# Substitutions in a minibinder against a bacterial peptidyl-prolyl cis-trans isomerase

Target isomerase: MPAAHILMTTTVGPMTLELDAENAPKTVENFLSYVADGFYDGTIFHRVIDNFMIQGGGFTADMEQKETKAPIENEANNGLKNAHGTIAMARTQDPHSATAQFFINVQDNDFLNHTGENMQGWGYTVFGKVTQGEDVLDKIRCVQTGGQAGHQDVPVEPIIIESVTVIDD

Starting minibinder, 74 residues: RAEEIAELKPRLASVLRSLIRKGIPEKAVRWAAEQLSEPDAEYFYRVIEIKREYPDAEEALRKLEEYLEEKARQ

The site combines hydrophobic target residues (Ile49, Phe52, Met53, Phe103, Phe111, Leu112, Tyr124) with charged ones (Arg47, Asp110, Asp153). At the start, the binder's first helix lies against target Phe111, its second runs from target Ile49 to Tyr124, and its third reaches target Gln120.

Every structure and change in binding here is computed, and none is measured. Below, residues belong to the binder unless I label them as the target's.

## Round 1: p.Ile24His and p.Trp31Val

The p.Ile24His and p.Trp31Val variant, set against the starting design, is a weaker predicted binder. Originally, loop residue Ile24 rests on target Phe111. Trp31, on the second helix, sits among target Arg47, Phe52, Met53, Phe103, Leu112 and Tyr124 and hydrogen-bonds to target Gln55.

The variant cannot be placed reliably. Valine probably covers too little surface, and histidine adds polarity at a hydrophobic contact, but their effects are not separated. Neither is kept.

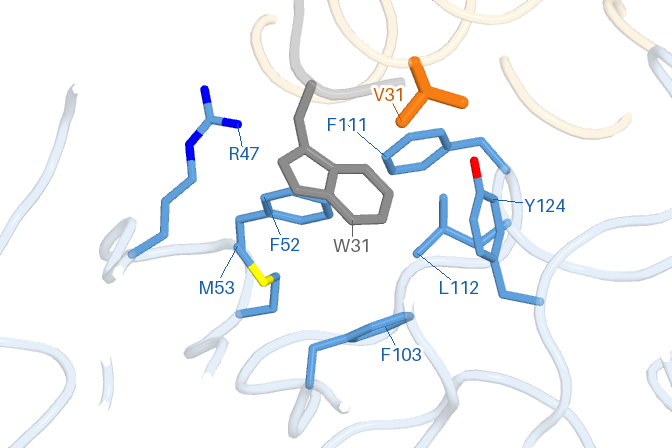
The p.Trp31Val substitution laid onto the earlier pose, with the old side chain gray, the new one orange and target residues including Phe52, Met53 and Tyr124 blue. Throughout, dashed lines are the polar contacts of just the one model drawn; a bond that most other predictions lack is treated as absent in the text.

## Round 2: p.Ala28Gly, p.Gln35Asn and p.Asp40Phe

For p.Ala28Gly, p.Gln35Asn and p.Asp40Phe together, the predicted direction of binding is upward. Ala28 leans on target Phe52, which Gly28 only grazes. Position 35 trades packing against target Tyr124 for a hydrogen bond to it, and Phe40 offers target Gln120 an aromatic ring in place of a carboxylate.

Pro25 also reaches target Phe52, and the Lys22 backbone bonds to target Gln107. Losing a methyl may let the second helix settle closer, though any of the three could be responsible. All enter the running best.

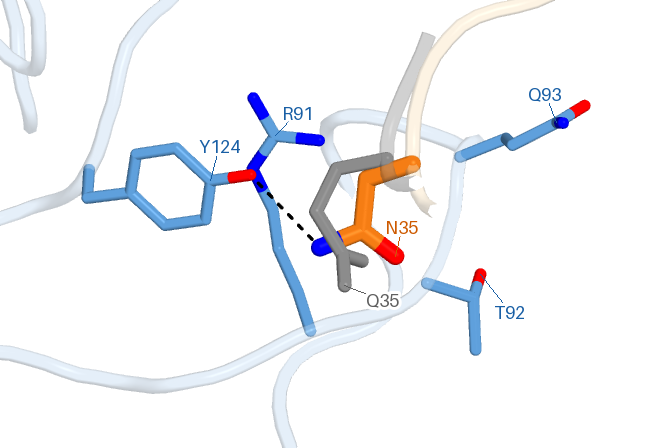
The p.Gln35Asn substitution beside target Arg91, Thr92, Gln93 and Tyr124.

## Round 3: p.Lys27Ser

With p.Lys27Ser, predicted binding improves. Early in the second helix, Lys27 touches target Ile49 and forms a salt bridge with target Asp153, while serine keeps just the first contact.

Elsewhere, Ser18 gains target Phe111 and Lys22 adds contacts with target Asn51 and Gln107, although Pro25, Trp31 and Ala32 lose some packing. The salt bridge may have been worth little, since desolvating and ordering a lysine has a cost. Ser27 carries forward.

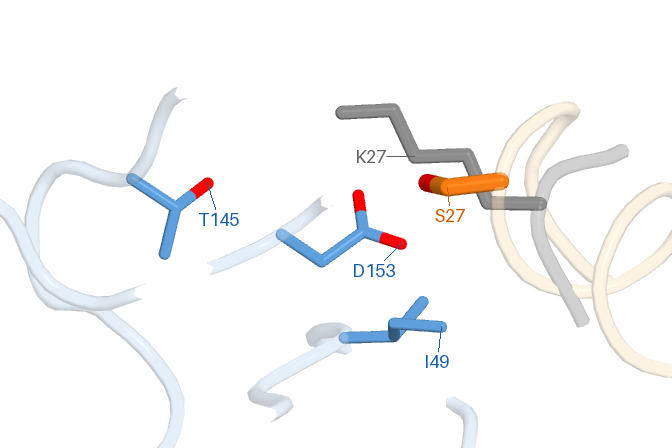
The p.Lys27Ser substitution with target Ile49, Thr145 and Asp153.

## Round 4: p.Trp31Tyr

The binder is altered by p.Trp31Tyr, and its modelled grip loosens greatly. Trp31 contacts target Arg47, Phe52, Leu112 and Tyr124 and bonds to target Gln55, whereas the tyrosine variant finds no dependable docking position.

Aromatic character alone is apparently insufficient. I infer that this pocket suits the indole's breadth and the placement of its NH. Trp31 stays.

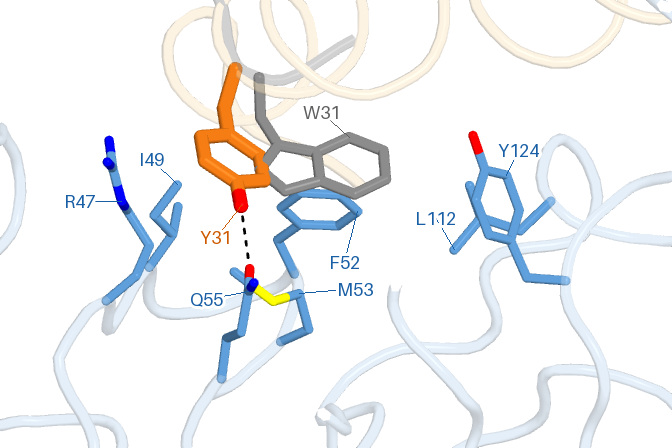
The p.Trp31Tyr substitution among target residues including Arg47, Phe52, Gln55 and Tyr124.

## Round 5: p.Ile24Leu

Here's my read on p.Ile24Leu: a loss in predicted affinity. Both isomers lie against target Phe52 and Phe111, so the direct contacts do not explain it.

Farther away, Ser18, Lys22 and Leu36 lose packing, while the Leu36 backbone gains target Gln93 and Phe40 gains target Gln120. Moving the side chain's branch point may shift how the binder sits. The running best keeps Ile24.

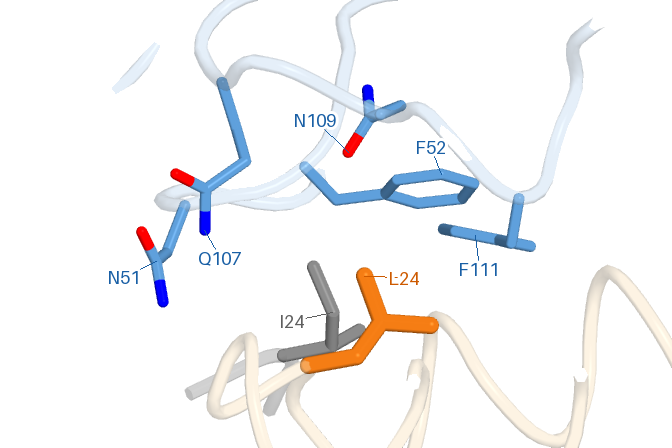
The p.Ile24Leu substitution near target Asn51, Phe52 and Phe111.

## Round 6: p.Asn35Asp and p.Leu36Tyr

The p.Asn35Asp and p.Leu36Tyr variant is predicted to bind more strongly than the running best. At the end of the second helix, Asn35 by now only skims target Arg91, Gln93 and Tyr124. Asp35 hydrogen-bonds to that tyrosine, whose hydroxyl is a good partner for a carboxylate.

In the following loop, position 36 switches from target Tyr124 to Gln120, and Trp31 regains target Phe103. Either substitution could supply the benefit, and both are kept.

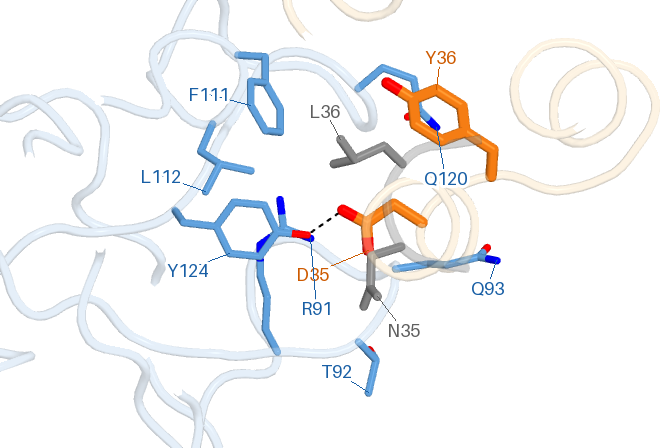
The p.Asn35Asp and p.Leu36Tyr substitutions with target residues including Gln93, Gln120 and Tyr124.

## Round 7: p.Leu8Phe, p.Ser18Phe and p.Glu34Trp

For p.Leu8Phe, p.Ser18Phe and p.Glu34Trp, computed binding heads sharply downward. Beforehand, Leu8 touches target Gln120, and Ser18 bonds to target Asp110 beside target Phe111. Glu34 makes a salt bridge to target Arg47 and a backbone bond to target Gln93.

No trustworthy complex emerges for the variant. Crowding by the rings and loss of polar partners are both plausible causes. All three are dropped.

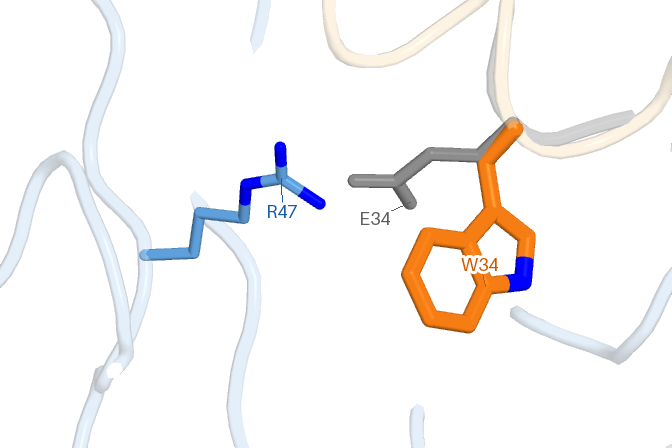
The p.Glu34Trp substitution laid onto the earlier pose beside target Arg47.

## Round 8: p.Ala32Leu and p.Pro39Asp

On the matter of p.Ala32Leu and p.Pro39Asp, predicted binding improves. Ala32 has no lasting contact, but leucine reaches from the second helix to target Phe111 and Tyr124. Asp35, Tyr36 and Phe40 also pick up contacts with target Tyr124, Gln93 and Gln120, respectively.

Filling space between two aromatic rings is the tempting explanation. Position 39 stays off the interface, though it could act through the third helix. Both carry forward.

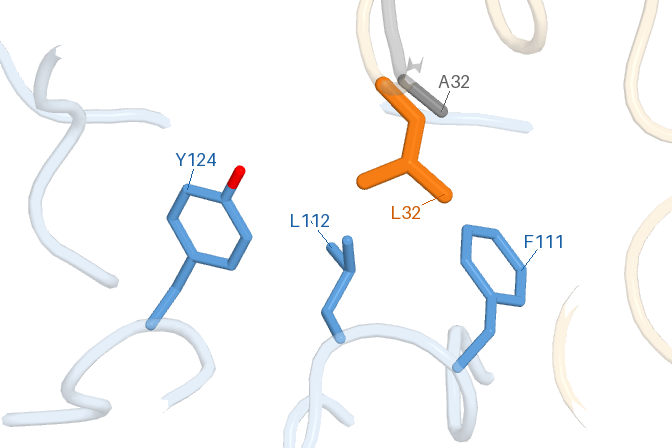
The p.Ala32Leu substitution with target Phe111, Leu112 and Tyr124.

## Round 9: p.Ile20Leu, p.Ile24Leu and p.Glu38Pro

The binder takes p.Ile20Leu, p.Ile24Leu and p.Glu38Pro, and its predicted grip becomes much looser. Positions 20 and 38 have no persistent target partner in either form, and Leu24 still meets target Phe52 and Phe111.

However, Val15 leaves target Phe111, and the Lys22 backbone loses its bonds to target Asn51 and Gln107. That suggests a displaced first helix, without showing which substitution moves it. None is retained.

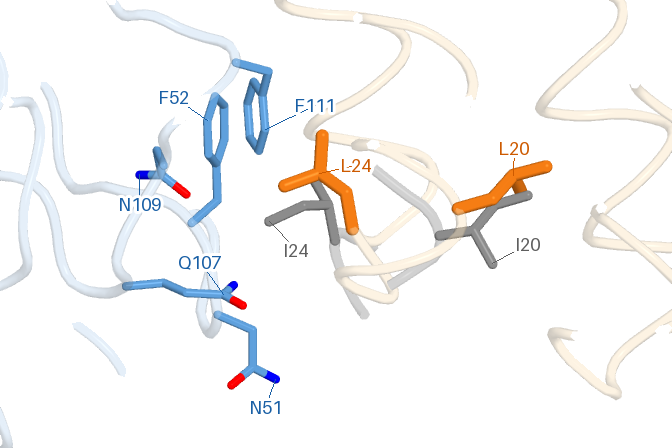
The p.Ile24Leu and p.Ile20Leu substitutions with target Asn51, Phe52, Gln107 and Phe111.

## Round 10: p.Trp31Leu and p.Asp35Ala

My read on p.Trp31Leu with p.Asp35Ala is an expected loss in affinity. Of tryptophan's broad set of partners, Leu31 keeps only target Arg47, and Ala35 cannot make the side-chain hydrogen bond to target Tyr124.

Ser27 and Leu32 also lose packing, and Glu34 loses its salt bridge to target Arg47. The smaller side chains seem to leave the whole second helix poorly seated. The running best stands.

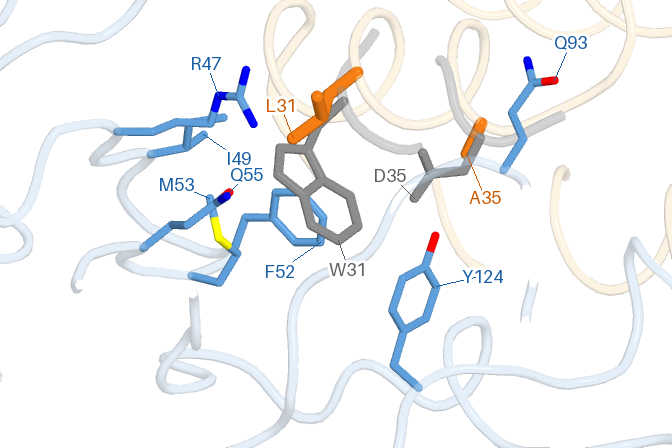
The p.Trp31Leu and p.Asp35Ala substitutions with target Arg47, Phe52, Gln55 and Tyr124.

## Round 11: p.Ile24Leu

The p.Ile24Leu variant, set against the current running best, is a far weaker predicted binder. Packing against target Phe52 and Phe111 survives, but backbone hydrogen bonds vanish from Lys22 to target Asn51 and Gln107, and from Gly23 to target Asn51.

Here the substitution is isolated. In this background, beta-branched isoleucine seems to hold the neighboring backbone where it can meet its polar partners. Ile24 remains.

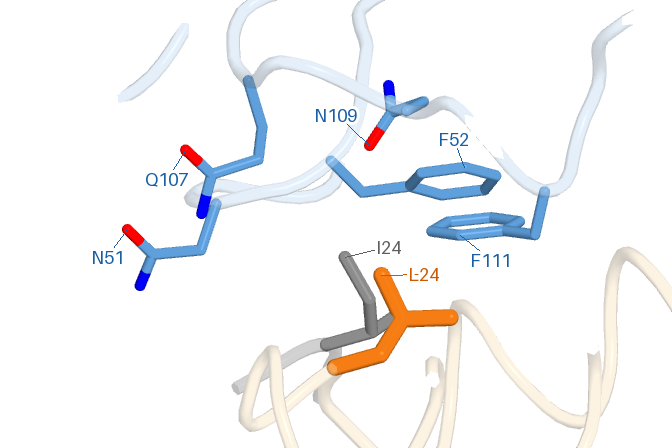
The p.Ile24Leu substitution with target Asn51, Phe52, Gln107, Asn109 and Phe111.

## Round 12: p.Ala13Ser and p.Ile24Leu

For p.Ala13Ser with p.Ile24Leu, the predicted direction is steeply downward. Position 13, on the first helix, makes no stable contact as either residue. Leu24 keeps both target phenylalanines, while the same Lys22 and Gly23 backbone bonds disappear.

The match with round 11 suggests that leucine is enough to account for the loss. Neither substitution is adopted.

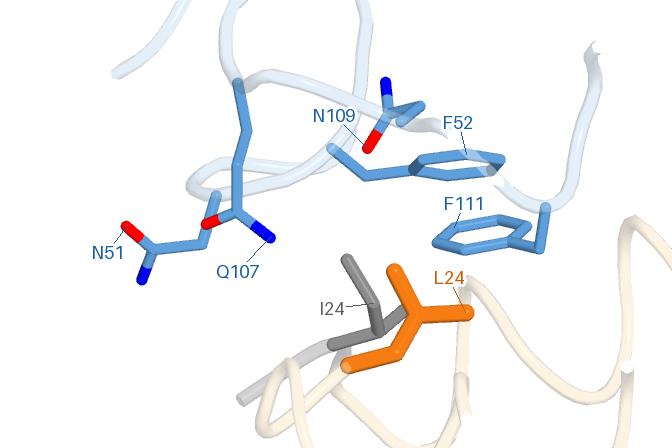
The p.Ile24Leu substitution beside target Phe52, Gln107 and Phe111.

## Round 13: p.Gly28Ala and p.Asp35Ala

With p.Gly28Ala and p.Asp35Ala, modelled binding suffers badly. The restored methyl at 28 presses on target Phe52, while Ala35 gives up the hydrogen bond and packing with target Tyr124.

Ser18 loses target Asp110 and Phe111, and the Lys22 backbone loses target Asn51. New links from Lys22 to target Asp110 and Arg30 to target Gln152 do not compensate. Ala28 may act as a wedge, but it is not tested alone. Both are discarded.

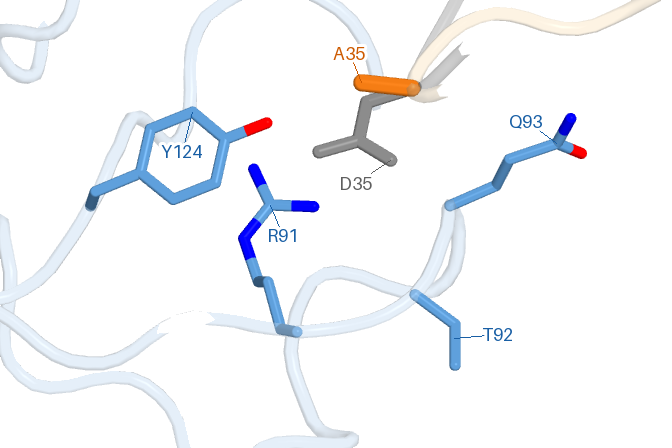
The p.Asp35Ala substitution with target Arg91, Thr92, Gln93 and Tyr124.

## Round 14: p.Ser18Asp and p.Tyr36Trp

The binder is altered by p.Ser18Asp and p.Tyr36Trp, and its computed grip stays about as it was. Asp18 keeps target Phe111 but loses the bond to target Asp110, as expected between two carboxylates. Trp36 preserves both the packing on target Gln120 and the backbone bond to target Gln93.

Polar gains at Arg11 and Lys22 may offset packing lost at Leu32 and Phe40. The running best is unchanged.

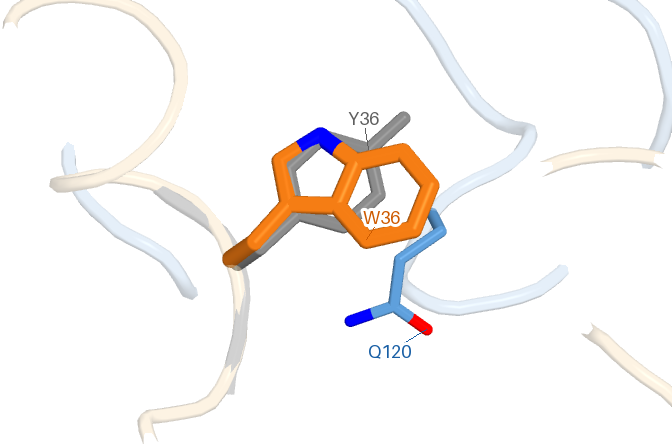
The p.Tyr36Trp substitution beside target Gln120.

## Round 15: p.Ile24Leu, p.Arg30Glu and p.Tyr43Leu

Here's my read on p.Ile24Leu, p.Arg30Glu and p.Tyr43Leu: lower predicted affinity. Leu24 retains target Phe52 and Phe111, Glu30 finds a hydrogen bond to target Gln152 that arginine lacked, and position 43 remains out of steady contact.

Meanwhile, Ser27 slips off target Ile49 and Asp35 loses packing with target Tyr124. Leu24 is a suspect given earlier rounds, but these contacts do not settle the cause. None carries forward.

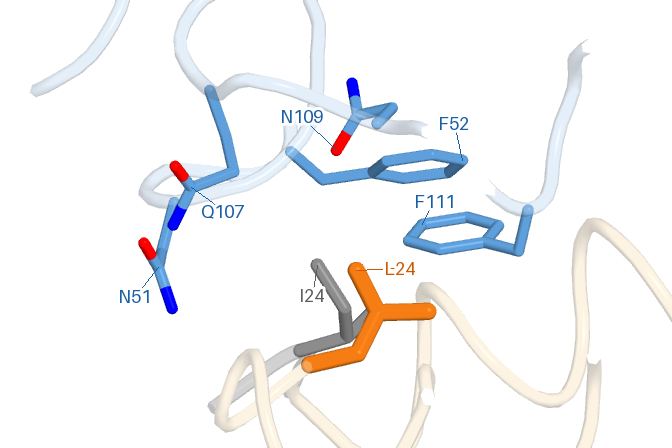
The p.Ile24Leu substitution near target Phe52, Asn109 and Phe111.

## Round 16: p.Lys22Leu and p.Phe40Gln

The p.Lys22Leu and p.Phe40Gln variant is predicted to be roughly equivalent to the running best. Leu22 gives up lysine's packing on target Gln107 and its bond to the target Asp108 backbone, and meets target Phe111 instead. Its own backbone bonds to target Asn51 and Gln107 survive, which may explain the tolerance.

Gln40 still lies against target Gln120 and adds a hydrogen bond, while Asp35 loses packing with target Tyr124. The pair is not adopted.

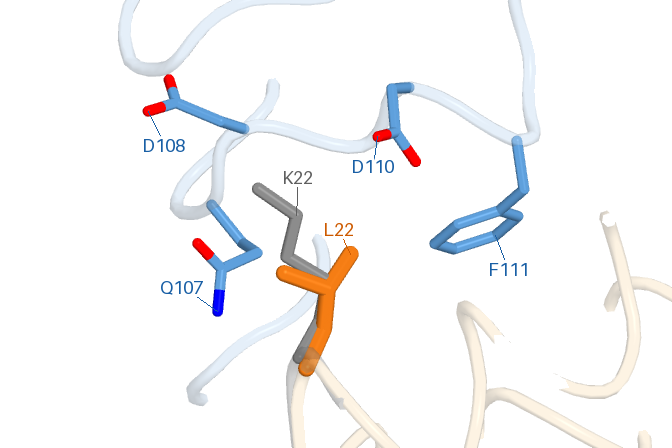
The p.Lys22Leu substitution with target Gln107, Asp108, Asp110 and Phe111.

## Round 17: p.Lys22Asn and p.Ser37Tyr

For p.Lys22Asn with p.Ser37Tyr, predicted binding moves strongly downward. Asn22 bonds to target Asp110 and keeps the backbone bond to target Gln107, but loses target Asn51 and Asp108. Loop residue Tyr37 rests on target Gln120, which serine only brushed.

Despite new polar contacts from Arg11, Asp35 and Tyr36, Val15 loses target Phe111, Ser18 loses target Asp110, and Gly23 loses target Asn51. Disruption around the first helix probably outweighs the gains. Both substitutions are set aside.

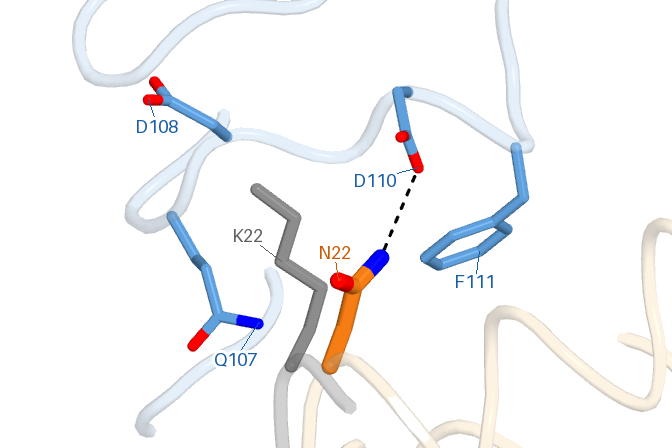
The p.Lys22Asn substitution with target Gln107, Asp108, Asp110 and Phe111.

## Round 18: p.Ile24Leu, p.Leu32Val and p.Asp35Ala

On the matter of p.Ile24Leu, p.Leu32Val and p.Asp35Ala, predicted binding is essentially unaffected. Leu24 keeps target Phe52 and Phe111, Val32 holds target Phe111 but no longer reaches target Tyr124, and Ala35 loses the bond to that tyrosine.

The contacts do not explain why this is tolerated. A smaller residue 32 might make room for Leu24, since both touch target Phe111, but that is conjecture. The running best stays.

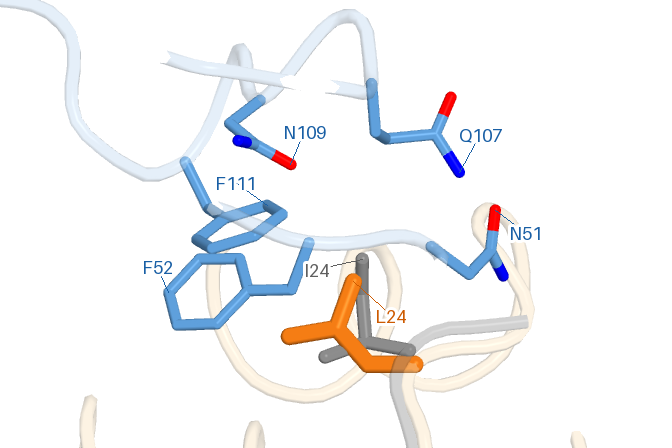
The p.Ile24Leu substitution alongside target Asn51, Phe52 and Phe111.

## The resulting design

The overall best comes from round 8: RAEEIAELKPRLASVLRSLIRKGIPESGVRWLAEDYSEDFAEYFYRVIEIKREYPDAEEALRKLEEYLEEKARQ

It carries p.Lys27Ser, p.Ala28Gly, p.Ala32Leu, p.Gln35Asp, p.Leu36Tyr, p.Pro39Asp and p.Asp40Phe. It is predicted to bind far better than the start, with a confidently modelled interface.

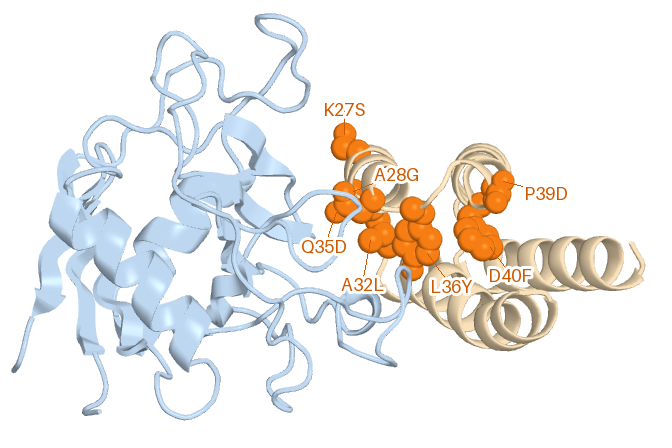
The final complex, with the target pale blue, the binder pale orange and side chains that differ from the start as orange spheres.

## What this target wants from a binder

The predictions favor tryptophan at 31, spanning target Arg47, Phe52, Met53, Phe103 and Tyr124 and bonding to target Gln55. In the best design, aliphatic Val15, Leu19, Ile24 and Leu32 surround target Phe111, while the backbone at 22 and 23 engages target Asn51 and Gln107. Losing backbone bonds there repeatedly accompanies large predicted losses.

Along the second helix, the favored pattern is small residues at 27 and 28, glutamate at 34 facing target Arg47, and aspartate at 35 facing target Tyr124. Near target Gln120 there is more latitude, with tyrosine or tryptophan tolerated at 36 and phenylalanine or glutamine at 40. Apart from Ser27, the preferences in this stretch rest on combined substitutions.

The predictions argue against shrinking Trp31, adding bulky rings at 8, 18 and 34 together, or pairing alanines at 28 and 35. They also disfavor leucine at 24, which breaks even only alongside Val32 and Ala35. Even when a conservative substitution keeps its own contacts, check what happens to the backbone beside it.